# Nanobody variants against a MoaD/ThiS family protein

The target was a MoaD/ThiS family protein from Bacteroidota.

Target sequence: MQLTIKYFGPLTDITGCREERFEFEKGKTVSELLIALHGKYPELAEQKFKVAHNRELAEGNTRVTSTEIGLLPPFAGG

Starting nanobody, numbered sequentially along the chain: QVQLAETGGGLVQPGGARTLSCAASESLSSFVAVGWYRQAPGKPRELVAEITGDVPGGYGDSLKGRFTISRDNAANTVNLQMNNLAPEDTALYYCNAIYMRGRRIEEYWGQGTQVTVSS

Every structure here was computed, and every binding outcome was judged from those predicted interfaces rather than measured.

## 1. R103→W

Due to R103→W in CDR3, the predicted interaction was severely undermined. The arginine had rested against target L57, hydrogen-bonded to its backbone and formed a salt bridge with target E59. With tryptophan, which is bulky and uncharged, no reliable binding mode emerged.

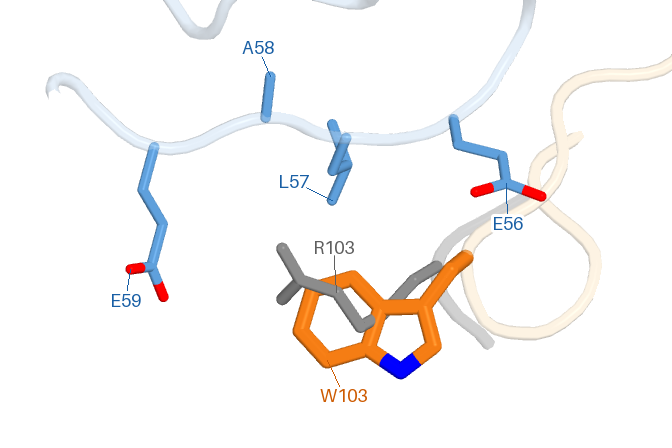
R103→W near target E56, L57, A58 and E59, with the old side chain gray, the new one orange and target residues blue. Only one of the repeated predictions is pictured each time, with dashes for its possible hydrogen bonds; the text goes by what most predictions agree on, which may be fewer bonds.

## 2. R103→E

When R103→E was modeled, the complex was destabilized. Glutamate kept only the backbone-to-backbone hydrogen bond with target L57, while binder I105 gained contact with target A52. The lost salt bridge probably mattered, although charge alone could not explain why tryptophan had fared worse.

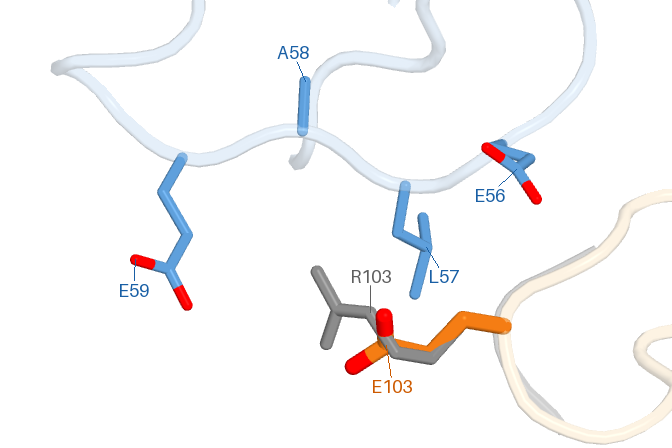
R103→E near target E56, L57, A58 and E59.

## 3. T52→S, R103→F and E107→D

Following T52→S, R103→F and E107→D, the target was expected to be bound less well than by the best design so far, still the starting nanobody. In CDR2, serine stayed against target P73 and added a hydrogen bond to the backbone of target P74. Binder position 107 remained at the fringe of target R55. Phenylalanine kept only the backbone pairing with target L57, making it the likeliest culprit.

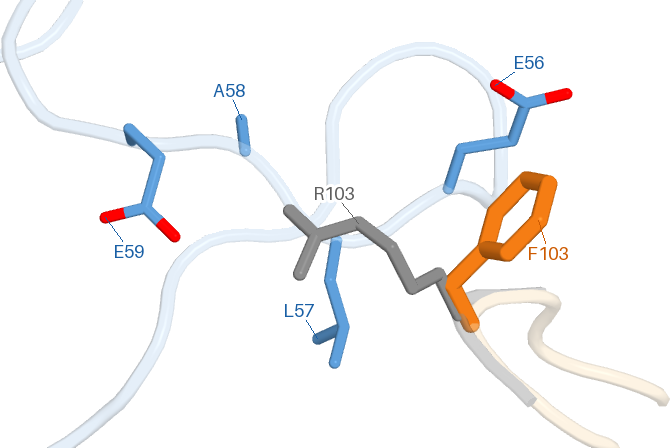
R103→F near target E56, L57, A58 and E59.

## 4. I105→L

For the I105→L variant, predicted binding improved. Both CDR3 residues made a backbone hydrogen bond with target R55 and lay against target R55 and L72, so the contacts did not explain the gain. Leucine branches farther from the backbone and may have fitted this spot more comfortably. This variant became the best design so far.

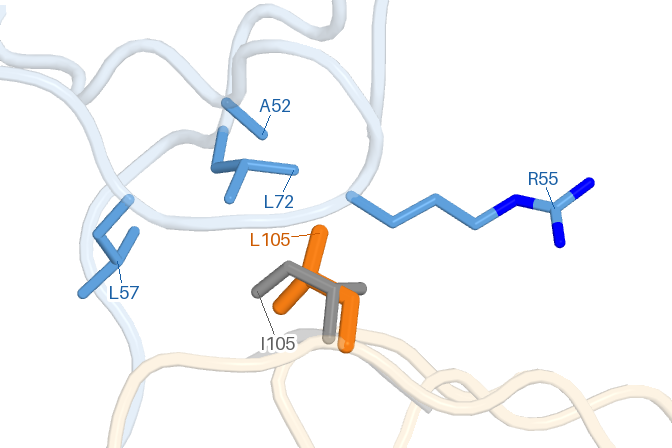
I105→L near target A52, R55, L57 and L72.

## 5. G53→A, G57→S and L105→R

The predicted outcome of G53→A, G57→S and L105→R was a large loss, with no dependable placement of the binder. The CDR2 glycines had only grazed the target, G53 near target F75 and G57 near target P10. Adding side chains may have strained that loop, or arginine may have been unwelcome beside the positive R55 and hydrophobic L72 of the target.

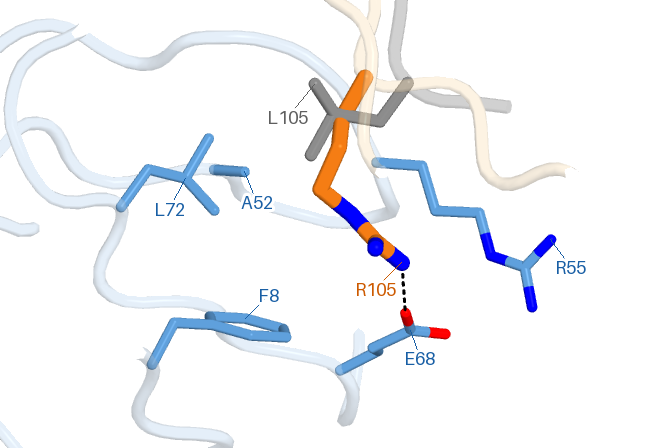
L105→R near target F8, A52, R55, E68 and L72.

## 6. R103→W with L105

Due to R103→W, now made alongside binder L105, the modeled interaction was again greatly weakened. This time tryptophan could be placed, lying against target L57 and keeping the backbone pairing. However, the additional hydrogen bond there and the salt bridge to target E59 vanished, and binder L105 lost touch with target L72. The ring apparently could not replace arginine's polar interactions and may have disturbed nearby packing.

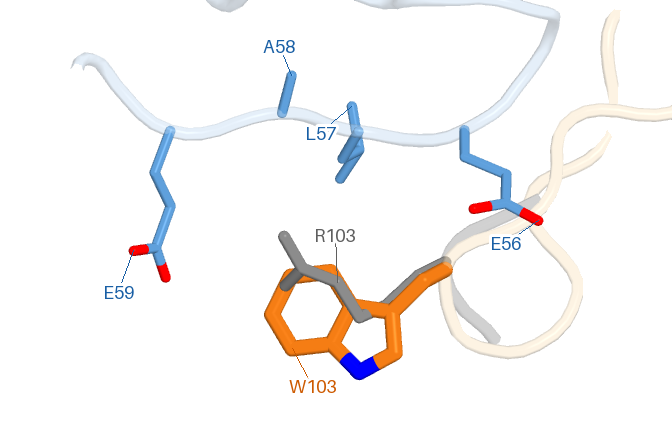
R103→W beside target E56, L57, A58 and E59.

## 7. T52→I, G57→L and R103→S

When T52→I, G57→L and R103→S were modeled, the complex became less stable. Isoleucine reached beyond target P73 to F8 and F75, and the new leucine met target G9. Serine hydrogen-bonded to target E56 but gave up the salt bridge to target E59. Binder V32 also lost contact with target L72, as did binder E50 with target F8 and G9. The losses seemingly outweighed the added hydrophobic contact.

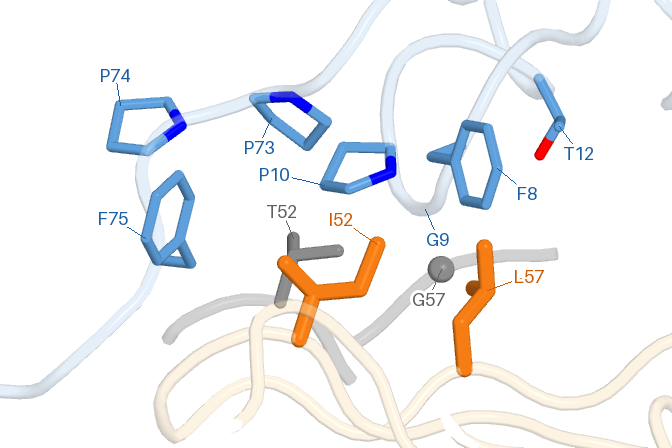
T52→I and G57→L near target F8, G9, P10, P73 and F75.

## 8. E50→G

Following E50→G in CDR2, predicted binding fell far below that of the best design so far. Glutamate had lain against target F8 and G9, hydrogen-bonded to the latter's backbone and formed a salt bridge with target R18. With glycine, the binder adopted a different pose in which this position merely brushed target F75. The glutamate therefore appeared to help fix the binder's orientation.

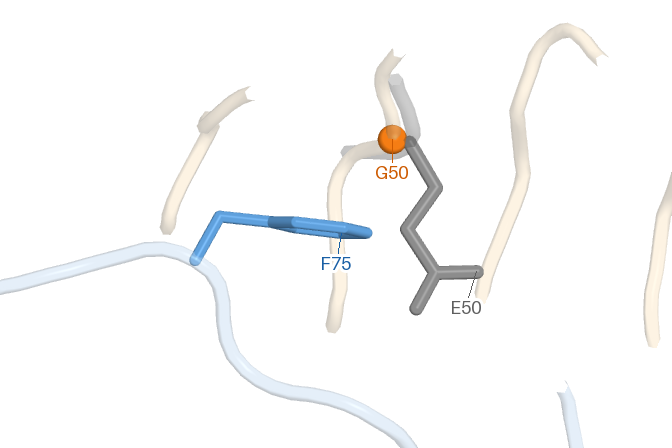
E50→G near target F75, with the earlier binder overlaid on the variant.

## 9. V32→G, I98→G and L105→E

For the variant with V32→G, I98→G and L105→E, the interface was predicted to bind far worse, and no convincing complex was found. V32 in CDR1 had covered target L72 and F75, while I98 in CDR3 had covered target F8. Glycines removed that hydrophobic surface, and glutamate replaced a leucine that had touched target L72. Any of these could have been costly.

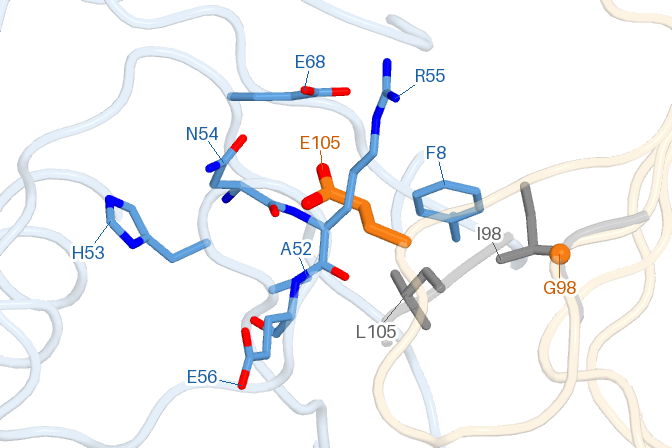
L105→E and I98→G overlaid on the earlier design, near target F8, A52, R55 and E68.

## 10. S29→G, A33→L and R104→T

The computed outcome of S29→G, A33→L and R104→T was a steep decline. In CDR1, glycine gained a backbone hydrogen bond with target G78, and leucine made fuller contact with target F8. Threonine, like arginine in the best design so far, only skimmed target R55 and E56. Elsewhere, binder G58 lost its hydrogen bond to target T12, and binder R103 its salt bridge to target E59. Those indirect losses may have outweighed the local gains.

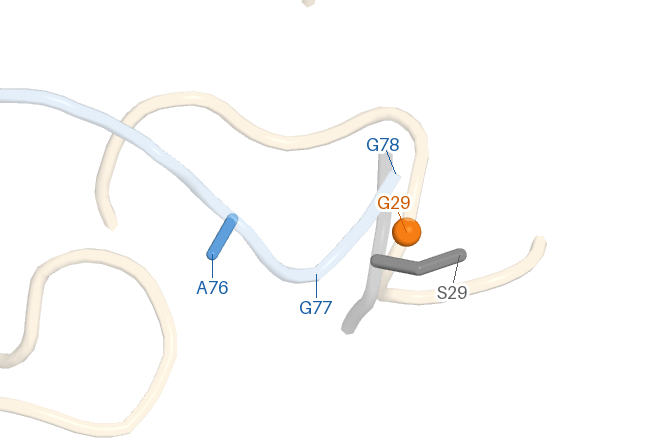
S29→G near target A76, G77 and G78.

## 11. F31→I, V32→M and R104→E

Due to F31→I, V32→M and R104→E, the predicted interaction was badly undermined, leaving no trustworthy pose. Binder F31 had lain at the edge of target F75. Methionine may have been too long for valine's place against target L72 and F75, and glutamate may have been repelled by target E56. The effects could not be separated.

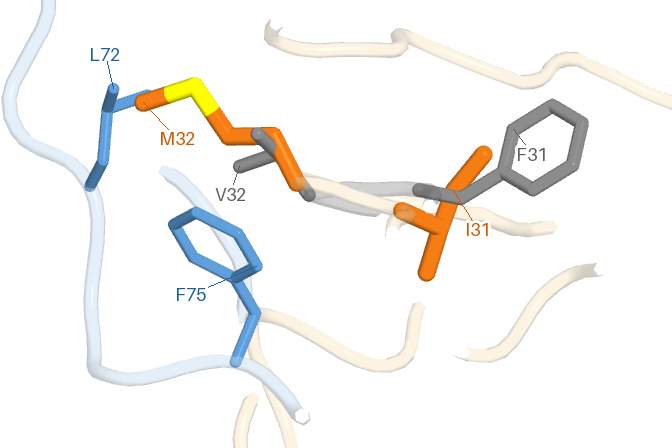
V32→M and F31→I overlaid on the earlier design, near target L72 and F75.

## 12. Y59→K, R103→V and L105→D

When Y59→K, R103→V and L105→D were modeled, the complex was strongly destabilized and no credible arrangement emerged. Y59 in CDR2 had made no lasting target contact, so the CDR3 replacements were the likelier causes. Valine could not pair with target E59, and aspartate put a charge where leucine had met target L72.

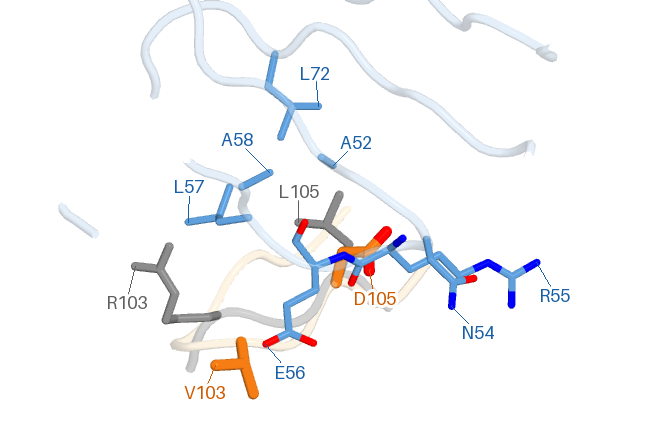
R103→V and L105→D overlaid on the earlier design, near target R55, E56, L57 and L72.

## 13. T52→W, V55→Y and G58→I

Following T52→W, V55→Y and G58→I in CDR2, the target was expected to be bound better than by the best design so far. Threonine had touched only target P73, whereas tryptophan spread across target F8, L72, P73 and F75 and hydrogen-bonded to the P73 backbone. Tyrosine kept valine's contact with target P10 and added P73. Isoleucine traded the hydrogen bond to target T12 for contact with target G9.

Binder E107 gained a salt bridge to target R55, while binder V32 let go of target L72 and binder E50 of target G9. Aromatic rings stack well against prolines and phenylalanines, which plausibly repaid those losses. All three replacements were carried forward.

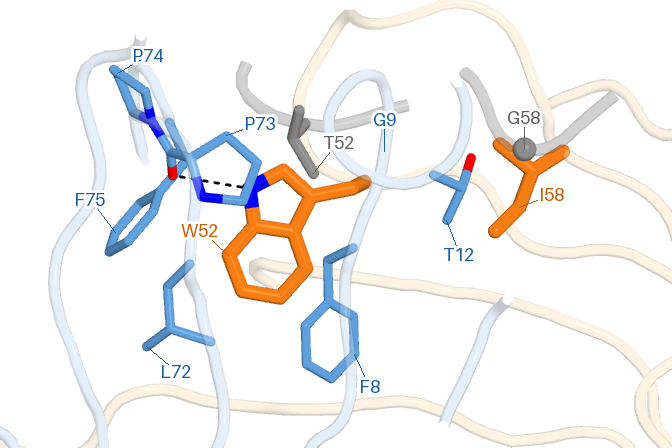
T52→W and G58→I near target F8, G9, T12, L72, P73 and F75.

## 14. L28→I, Y99→S and E107→Y

For the variant with L28→I, Y99→S and E107→Y, the interface bound better in the prediction. Binder positions 28 in CDR1 and 99 in CDR3 had no persistent target contact before or after. Tyrosine at 107 replaced the salt bridge to target R55 with close packing. An aromatic ring can lie favorably along an arginine, though the other replacements may have helped by shaping the loops. All three were kept.

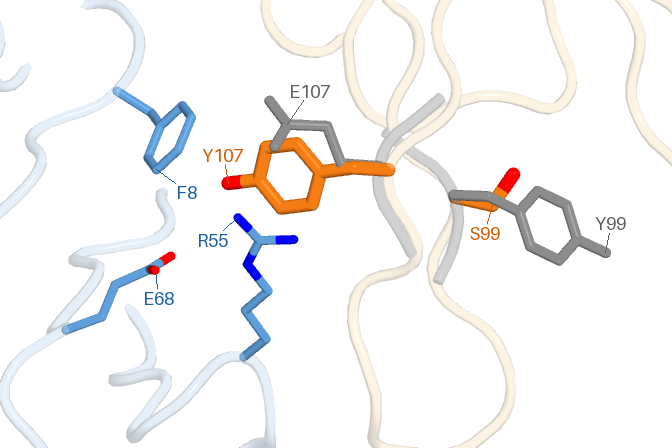
E107→Y and Y99→S, shown with target F8, R55 and E68.

## 15. E50→D, R103→K and L105→I

The predicted outcome of E50→D, R103→K and L105→I was a large loss, although each replacement was conservative. Aspartate kept the salt bridge to target R18 but no longer reached target F8. Lysine kept the salt bridge to target E59 and the backbone pairing with target L57, but lost arginine's additional hydrogen bond there. Isoleucine added contacts with target A52 and E56, yet it had been less favorable than leucine in variant 4. Preserving charge was not enough, suggesting that length and shape also mattered.

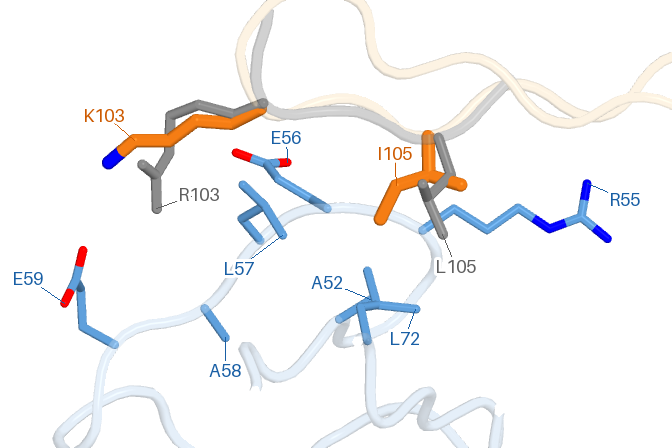
L105→I and R103→K near target A52, R55, E56, L57, E59 and L72.

## 16. Y55→V

Due to Y55→V, the modeled interaction was weakened. Valine still touched target P10 but could not reach P73, and new contacts from binder W52 to target G9 and P74 did not compensate. This reversal isolated the tyrosine as a contributor, probably because its ring spanned both prolines.

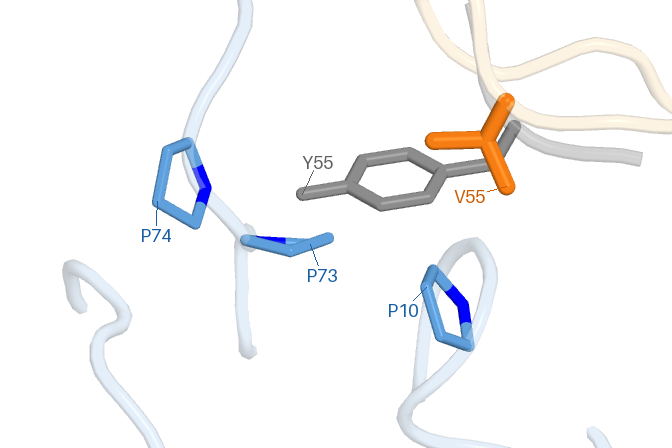
Y55→V near target P10, P73 and P74.

## What the predictions favored

The best design overall was variant 14, which carried L28→I, T52→W, V55→Y, G58→I, Y99→S, I105→L and E107→Y. Its interface was modeled with confidence, and it was predicted to bind far better than the starting nanobody.

Final sequence: QVQLAETGGGLVQPGGARTLSCAASESISSFVAVGWYRQAPGKPRELVAEIWGDYPGIYGDSLKGRFTISRDNAANTVNLQMNNLAPEDTALYYCNAISMRGRRLEYYWGQGTQVTVSS

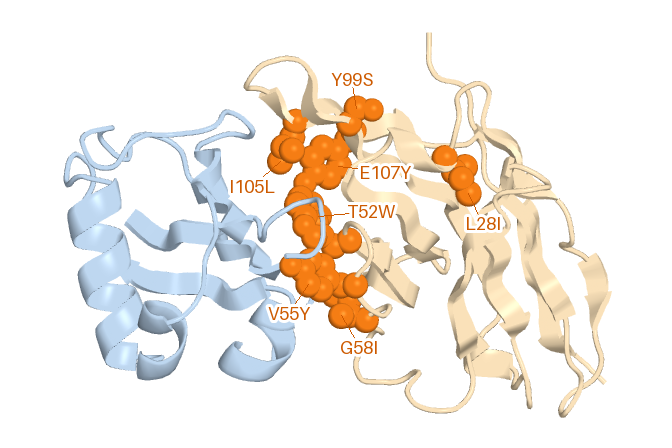
The final complex, with the target pale blue, the binder pale orange and side chains that differ from the start as orange spheres.

The predictions favored hydrophobic cover over target F8, L72, P73 and F75, supplied by binder W52 with V32, I98 and M100, and a tyrosine at binder position 55 spanning target P10 and P73. Along the target loop containing R55 and L57, they favored backbone pairing with CDR3, leucine at binder position 105 and possibly tyrosine at 107.

Charged anchors completed the interface. Binder E50 paired with target R18, which framework residues Y37 and L47 also contacted, and binder R103 paired with target E59. Every variant that replaced either anchor fared worse, as did every variant with a charge at binder position 105 or a replacement of binder V32, though these last changes were never tested alone. The predictions argued against disturbing those residues, and against accepting new contacts at the anchors' expense.